# Side-chain swaps in a minibinder against a cupin domain

A tryptophan on a β-strand, with valines, an isoleucine and other aromatic residues nearby, marked the site on this target, a cupin type-2 domain-containing protein from unclassified Candidatus Rokubacteria. The binder was a 67-residue miniprotein. All structures and binding effects described here were predicted by a model, and none was measured.

Target sequence: MPIASLFDGQAPGSIIVSRKKDYPVVTFDGSSERWTVLGAGLFQGKIRAVVSTLGARSRGVTTEKVVIKPGQMKLFYVLQGKVVLHYNGDRHVLETGDSALLDGGTPHGWENLGGKQAAALWVILG

Starting binder: MNYRNLTLDELVEYAAENLRVEGPDAPNGGISDEDLFRLLVDMFGAPVESDEEYQAALARFKADRAQ

A model of the two together, with the target as the first chain:
């Protein structure tokens, strides 16, 4: 008996297809950062993912916040531009195609010091 | 904007004032309030001391969004 069939819609092995026109977009007053939300939460909260764009000479909305409690893993992947990833007081310059896997519970953030919009994928596991 | 260690209550208040969500199915653009709040908590790194605290904050977030 395939127990997965008892959870139609969110069962293991399911696919959730999202189309570009249907993604939710999250913005914050006073910031150039935009989150395009990719199917996050549809896997029972196990994965959250956004494509984030960040305007020229801008810092991300969550840059360098101190988080001591739950560690969670994040993947950061640069889709466009050259950015600085801040992690635990260090700076990491990353270019298009570069990536980092980091502990989301450690202070981190990112910024775009360039003159054009940057974009990155954030994937959050846990 | 200076983000300090936001509590869940502060995150809820920040979201009520500043958060915008757009998409084909406004107001949430096809994302549930539960998933949106989890995303905010995870991205801002707001500490969660207990499930009771989290559920209370989520309820306030949902109430603010329902207006």
């Amino acid at each position: 008996m395939p127990i997965a069939s008892l959870f139609d819609g969110q069962a293991p092995g399911s696919i959730i297809v999202s189309r570009k026109k249907d993604y939710p977009v999250v913005t914050f007053d006073g910031s150039s950062e935009r989150w395009t939300v990719l199917g996050a939460g549809l896997f029972q909260g196990k994965i959250r993912a956004v494509v984030s764009t960040l305007g020229a000479r801008s810092r991300g909305v969550t840059t360098e916040k101190v988080v001591i409690k739950p560690g969670q893993m994040k993947l950061f992947y640069v889709l466009q531009g050259k950015v600085v990833l801040h992690y635990n007081g260090d700076r990491h310059v990353l270019e298009t195609g570069d990536s980092a896997l980091l502990d989301g519970g450690t202070p981190h953030g990112w910024e775009n010091l360039g003159g054009k919009q940057a974009a990155a994928l954030w994937v959050i596991l846990g | 904007m200076n983000y300090r260690n936001l509590t869940l209550d502060e995150l809820v208040e920040y979201a009520a004032e500043n958060l915008r969500v757009e998409g084909p199915d406004a107001p949430n653009g096809g994302i549930s309030d539960e998933d949106l709040f989890r995303l905010l908590v995870d991205m801002f790194g707001a500490p969660v001391e207990s499930d009771e605290e989290y559920q209370a904050a989520l309820a306030r977030f949902k109430a603010d969004r329902a207006q």

The binder's second helix laid L39, L40, M43 and F44 against that tryptophan, target W35, while its D42 formed a salt bridge with target R48. Binder residues 18 to 22 ran alongside target V25 to D29, joined to them by backbone hydrogen bonds. Each variant was compared with the reference, the best design up to that point. Residues below belong to the binder unless marked as the target's.

## G29->Q + L36->N + E49->V

It seemed that G29->Q + L36->N + E49->V left predicted affinity lower. Loop residue 29 only grazed target D22 and P24 as either glycine or glutamine, helix residue 36 stayed at the fringe of target V26, and loop residue 49 found no lasting partner. R4 and N5 even gained hydrogen bonds to the target, so the contacts did not explain the decline.

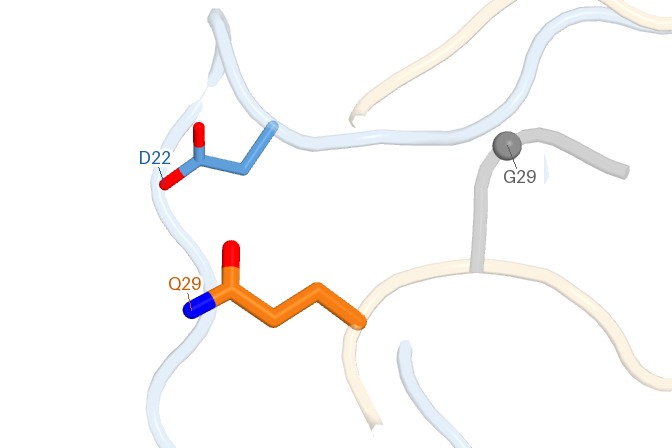
G29->Q near target D22, with the old binder laid onto the new pose, the old side chain gray, the new one orange and target residues blue. Throughout, dashed lines are the polar contacts of just the one model drawn; the text goes by what most predictions agree on, which may be fewer bonds.

## L39->E + G45->W + P47->D

Consider L39->E + G45->W + P47->D, which greatly worsened predicted binding. Leucine had rested on target W35, V37 and V50; glutamate kept V37 but traded the others for a salt bridge with target R48. In the following loop, W45 settled against target G71, Q72 and G105, and D47 paired with target K69, while D42 lost its backbone hydrogen bond to target K74. The new contacts probably could not repay the cost of placing a charge on a hydrophobic patch.

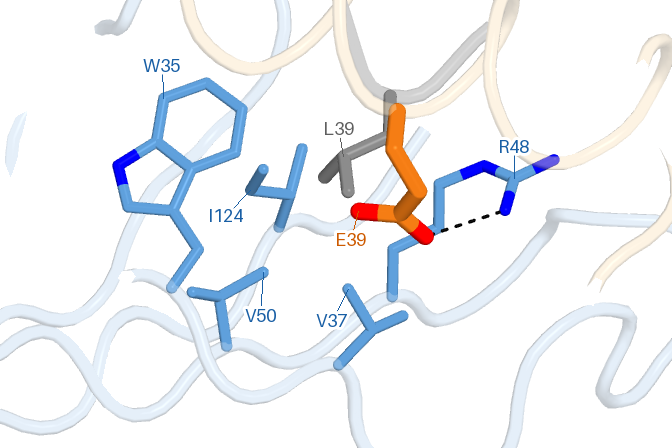
L39->E with target W35, V37, R48 and V50.

## Y14->F + L39->F

As a result of Y14->F + L39->F, predicted affinity was lost. Without its hydroxyl, residue 14 in the first helix still leaned on target F28 and added target V61. F39 kept target W35 and V50 but exchanged V37 for R48. A rigid ring may have fitted less well than leucine, although either swap could have been responsible.

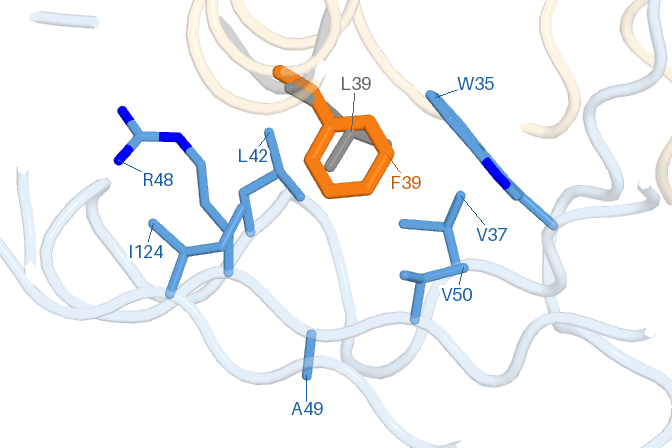
L39->F with target W35, V37, R48 and V50.

## Y3->F + L39->F

Y3->F + L39->F appeared to lower modelled affinity. Near the N-terminus, F3 lay against target V66 and I68, where tyrosine had only brushed target K65. F39 kept all of leucine's partners and added target R48, but D42 lost its backbone bond to target K74. The phenylalanine shared with the previous variant suggested that greasiness alone was not enough at 39, and that shape mattered too.

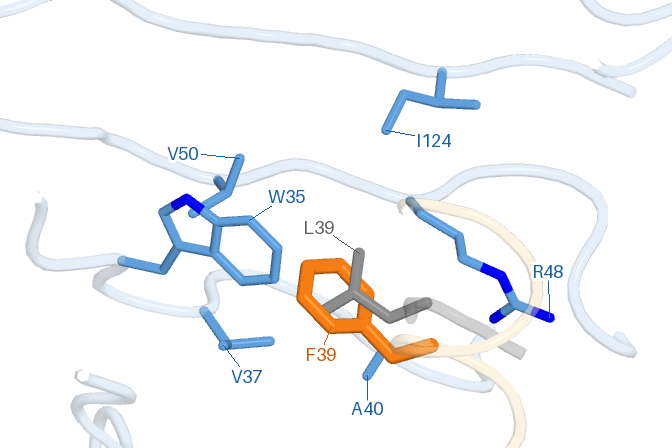
L39->F with target W35, V37, A40, R48 and V50.

## V21->Q + E22->L + N28->Q

The combination V21->Q + E22->L + N28->Q tended to weaken computed binding. On the binder's strand, L22 preserved the backbone hydrogen bond to target V25 and added side-chain packing there. Residue 21 and loop residue 28 stayed peripheral. Valine favors strands, so its removal may have loosened this one, but the contacts offered no clear cause.

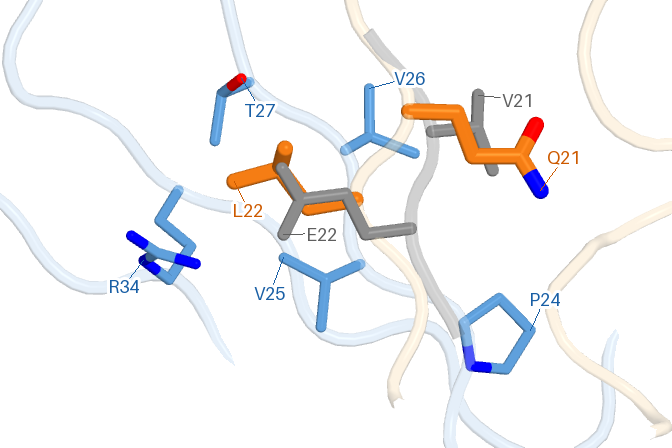
V21->Q and E22->L with target P24, V25, V26 and T27.

## V21->S + L40->Q

With V21->S + L40->Q, predicted affinity fell. Leucine had packed against target F28 and W35, whereas glutamine hardly reached either, and N18 slipped off target D29. A polar amide was probably a poor partner for aromatic rings. Serine remained marginal at 21, though losing valine could again have contributed.

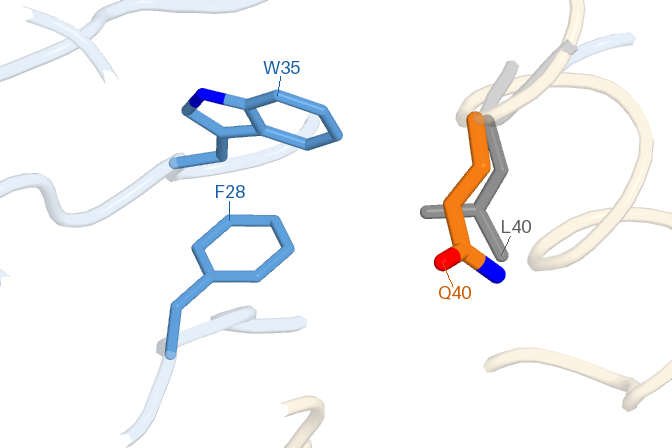
L40->Q with target F28 and W35.

## R38->E + D42->Y

It seemed that R38->E + D42->Y reduced modelled affinity. On the second helix, E38 formed salt bridges with target R48 and K69. Y42, however, gave up aspartate's salt bridge to target R48 and its hydrogen bond to target Q72, retaining the backbone bond to target K74 and packing on target K69, Q72 and I124. Moving the negative charge a turn along the helix apparently did not replace what aspartate had supplied.

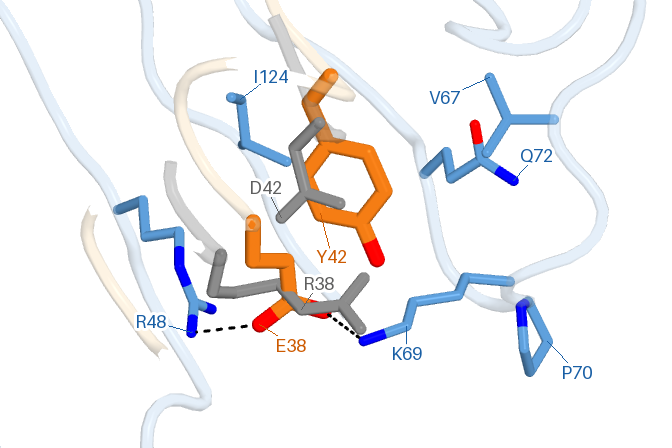
R38->E and D42->Y with target R48, K69, Q72 and I124.

## N5->R + E17->D

Consider N5->R + E17->D, which left predicted binding about the same. Loop residue 5 went from skimming target K65, V66 and V67 to skimming target I68. Residue 17, in the first helix, remained acidic and at the edge of target D29. Neither had held a firm contact, which fitted the outcome.

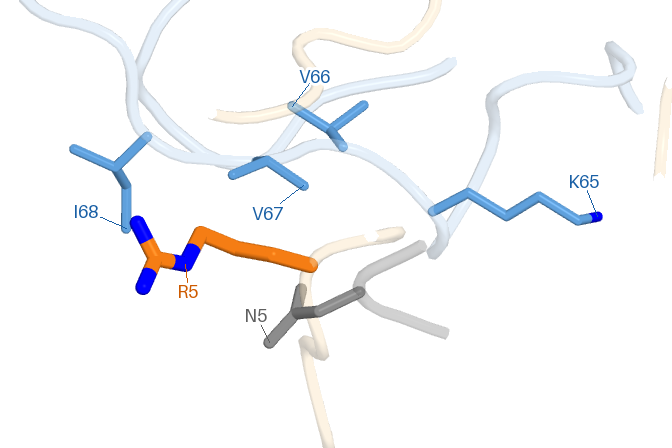
N5->R with target K65, V66, V67 and I68.

## R4->G + L39->R

As a result of R4->G + L39->R, computed affinity dropped. Loop residue 4 was marginal before and after. R39 kept target V37, reached target R48 and hydrogen-bonded to the backbone of target L38, but abandoned target W35 and V50. M43 also came off target I124. Like glutamate, arginine seemed unable to cover the hydrophobic surface that leucine had.

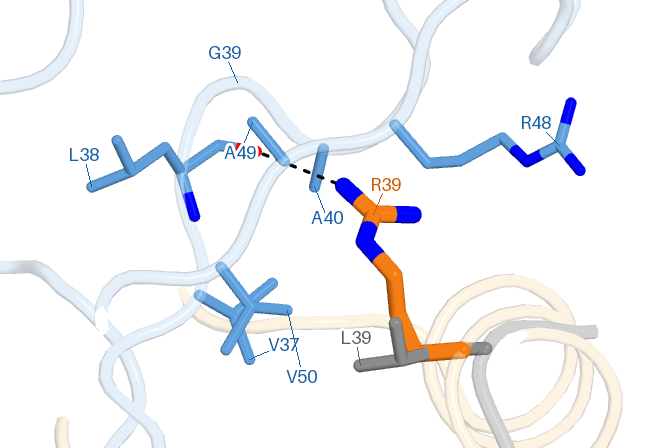
L39->R with target V37, L38, R48 and V50.

## E17->M + L36->E + E49->I

E17->M + L36->E + E49->I appeared to leave predicted affinity lower. M17 stayed on the margin of target D29, E36 lost leucine's light touch on target V26, and I49 had no stable partner. D42 stopped packing on target Q72. These small shifts gave no convincing explanation.

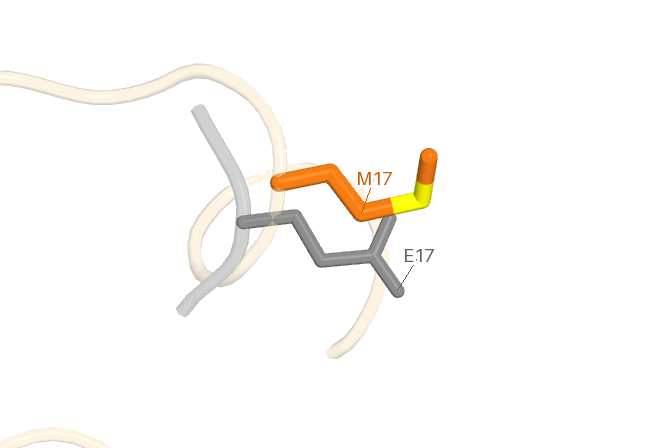
E17->M, with no target residue close enough to be drawn.

## G29->M + E49->Y

The pair G29->M + E49->Y tended to improve predicted binding, and this variant became the reference. M29 only grazed target P24, and Y49, like glutamate, made no persistent contact. The gains lay elsewhere, with I31 settling on target V37 and V48 on target I68. The swaps may have acted indirectly by repositioning their loops.

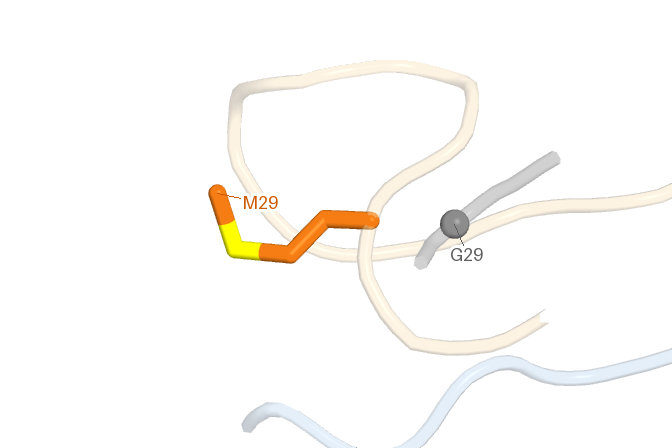
G29->M, with the old binder laid onto the new pose and no target residue close enough to be drawn.

## N2->R + N5->R + R38->E

With N2->R + N5->R + R38->E, modelled affinity was lost. In the new reference, N2 packed on target T63, while N5 hydrogen-bonded to target T63 and the backbone of target V66. The arginines kept none of this, and the recent I31 and V48 contacts vanished. E38 again paired with target R48 without an overall gain. N5->R had been tolerated earlier, but perhaps now had more to disrupt.

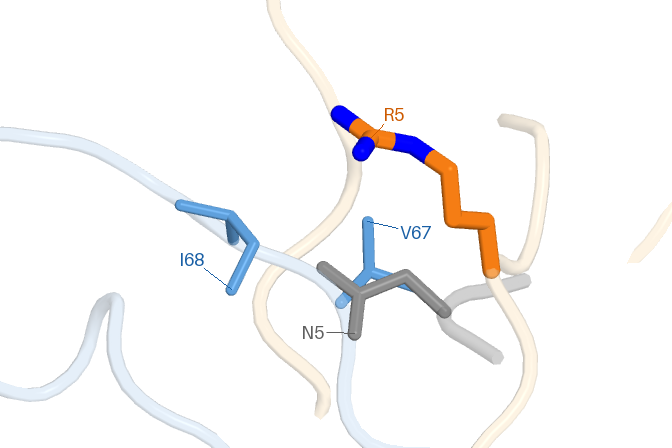
N5->R with target V67 and I68, the old binder laid onto the new pose.

## M1->Q + L39->P

It seemed that M1->Q + L39->P left predicted affinity far lower. Q1 lost methionine's contact with target R59. P39 scarcely reached target W35, V37 or V50, and M43 came away from target I124. Proline is short and lacks the amide hydrogen a helix needs, so it probably both uncovered the patch and distorted the second helix.

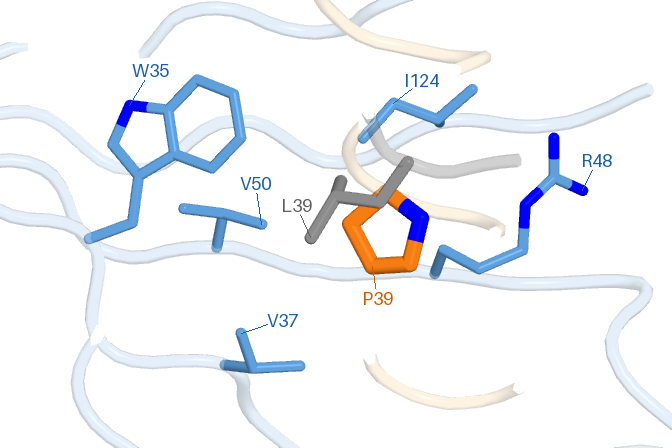
L39->P with target W35, V37 and V50.

## R20->K + L36->W

Consider R20->K + L36->W, which worsened computed binding. On the strand, lysine preserved both the backbone bond to target T27 and the salt bridge to target D29. W36 spread over target P24, V26 and V37, where leucine had barely reached V26, while I31 lost its hold on target P24 and V37. The large ring may simply have displaced an existing contact.

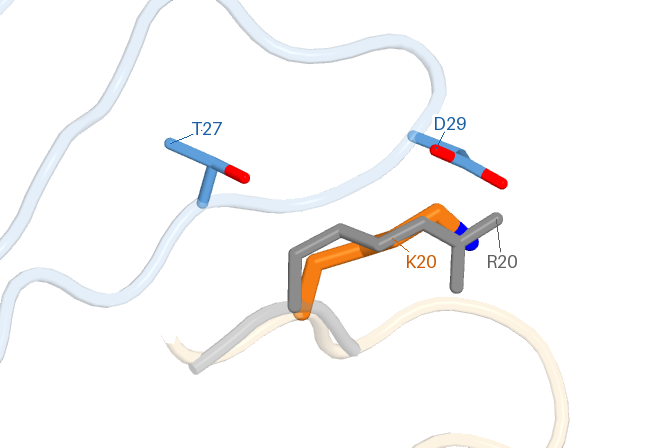
R20->K with target T27 and D29.

## G30->M + F44->M

As a result of G30->M + F44->M, predicted affinity was neither clearly gained nor lost. Loop residue 30 stayed at the fringe of target A40 and G41. At the end of the second helix, M44 covered target F28, W35 and V61 as phenylalanine had, though a backbone bond to target T63 disappeared. This position apparently accepted a large hydrophobic side chain without a ring.

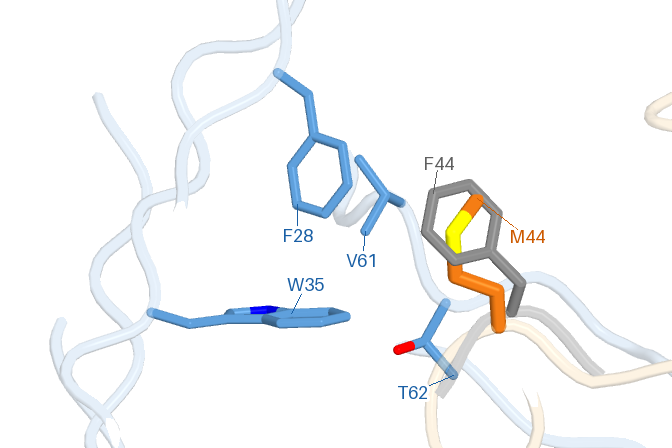
F44->M with target F28, W35, V61 and T62.

## E22->T + M29->G

E22->T + M29->G appeared to raise predicted affinity, and the variant became the reference. T22 kept the backbone bond to target V25, and the restored G29 grazed target P24 as methionine had. D35 gained packing on target A40, and M43 on target V50. Threonine's preference for strands may have helped. Only E22->T and E49->Y now differed from the start, so M29 had not been needed to surpass it.

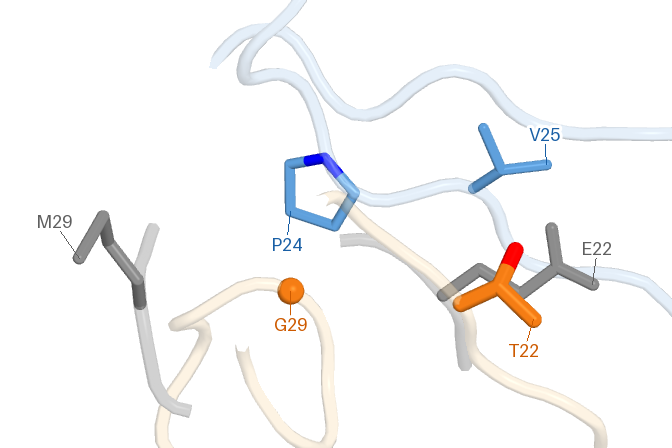
E22->T and M29->G with target P24 and V25.

## N2->Y + Y3->R + T22->M

The set N2->Y + Y3->R + T22->M tended to strengthen modelled binding and was carried forward as the reference. Residue 2 had no lasting partner either way, and R3 exchanged tyrosine's packing on target R59 for a faint touch on target T63. M22 added side-chain packing to its backbone bond with target V25, and binder P24 gained target Y23. That packing was a plausible benefit, but L22 had made it too in a variant predicted to be weaker, so the credit remained uncertain.

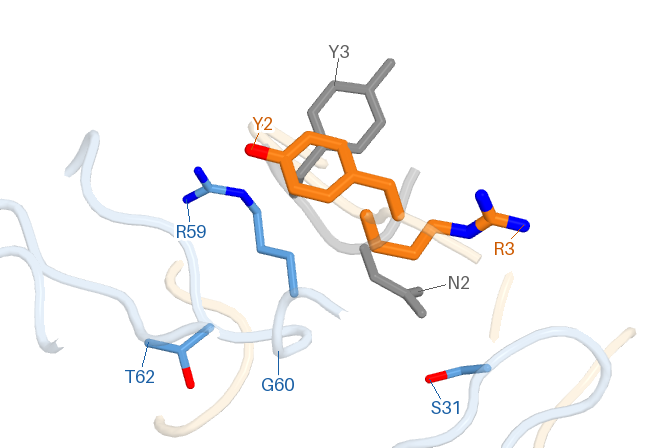
N2->Y and Y3->R with target S31, R59, G60 and T62.

## V21->M + M43->V

With V21->M + M43->V, predicted affinity fell steeply. Strand residue 21 remained peripheral. M43 had stretched across target W35, W122 and I124, whereas valine reached only W35, and binder P24, I31 and R38 also lost contacts. A short, branched side chain, poorly suited to a helix, probably left this hollow unfilled, although the loss of V21 may have added to the cost.

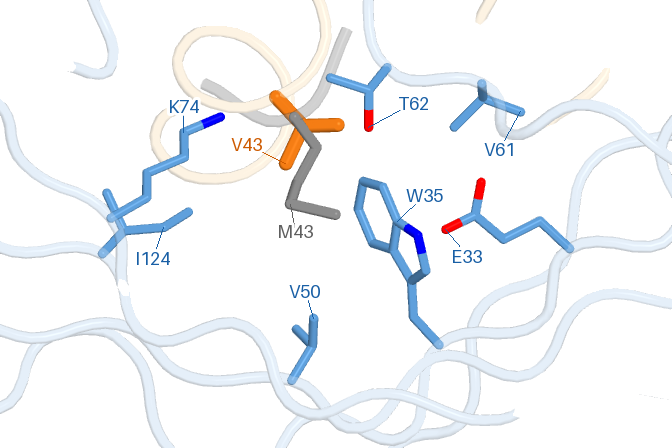
M43->V with target W35, V50 and I124.

## What the target wanted from a binder

The best design carried N2->Y + Y3->R + E22->M + E49->Y. It was predicted to bind far better than the start, with a confidently modelled interface in which Y49 now rested on target I68.

Final binder: MYRRNLTLDELVEYAAENLRVMGPDAPNGGISDEDLFRLLVDMFGAPVYSDEEYQAALARFKADRAQ

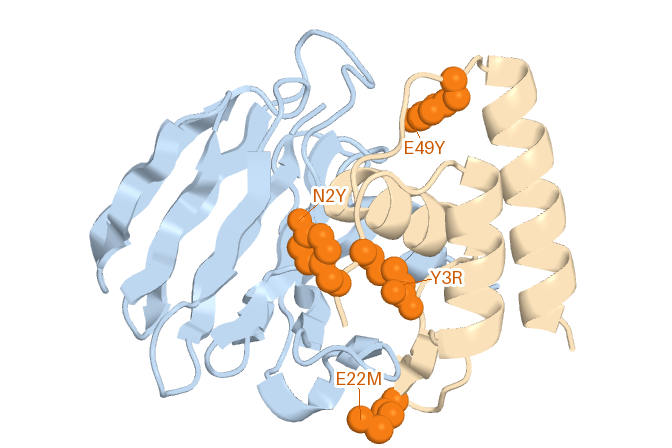
The final complex, with the target pale blue, the binder pale orange and side chains that differ from the start as orange spheres.

Since swaps always came in groups, each positional lesson was an inference. The predictions favored a hydrophobic helix face over target W35: leucine at 39 for target V37 and V50, leucine at 40 for target F28, a long methionine at 43 for target W122 and I124, and phenylalanine or methionine at 44. Beside this face, they favored aspartate at 42, engaging target R48 and Q72.

Along target V25 to D29, the predictions favored intact backbone pairing, with Y14 and L19 on target F28, arginine at 20 facing target D29, valine at 21, and threonine or methionine at 22. The improvements came from changes around the edges, with the hydrophobic face left alone.

The things to avoid, by these predictions, were charge, proline or an aromatic ring at 39, a polar side chain at 40, a short one at 43, and added bulk at 36 that crowded I31. New salt bridges did not rescue variants that gave up existing packing or hydrogen bonds.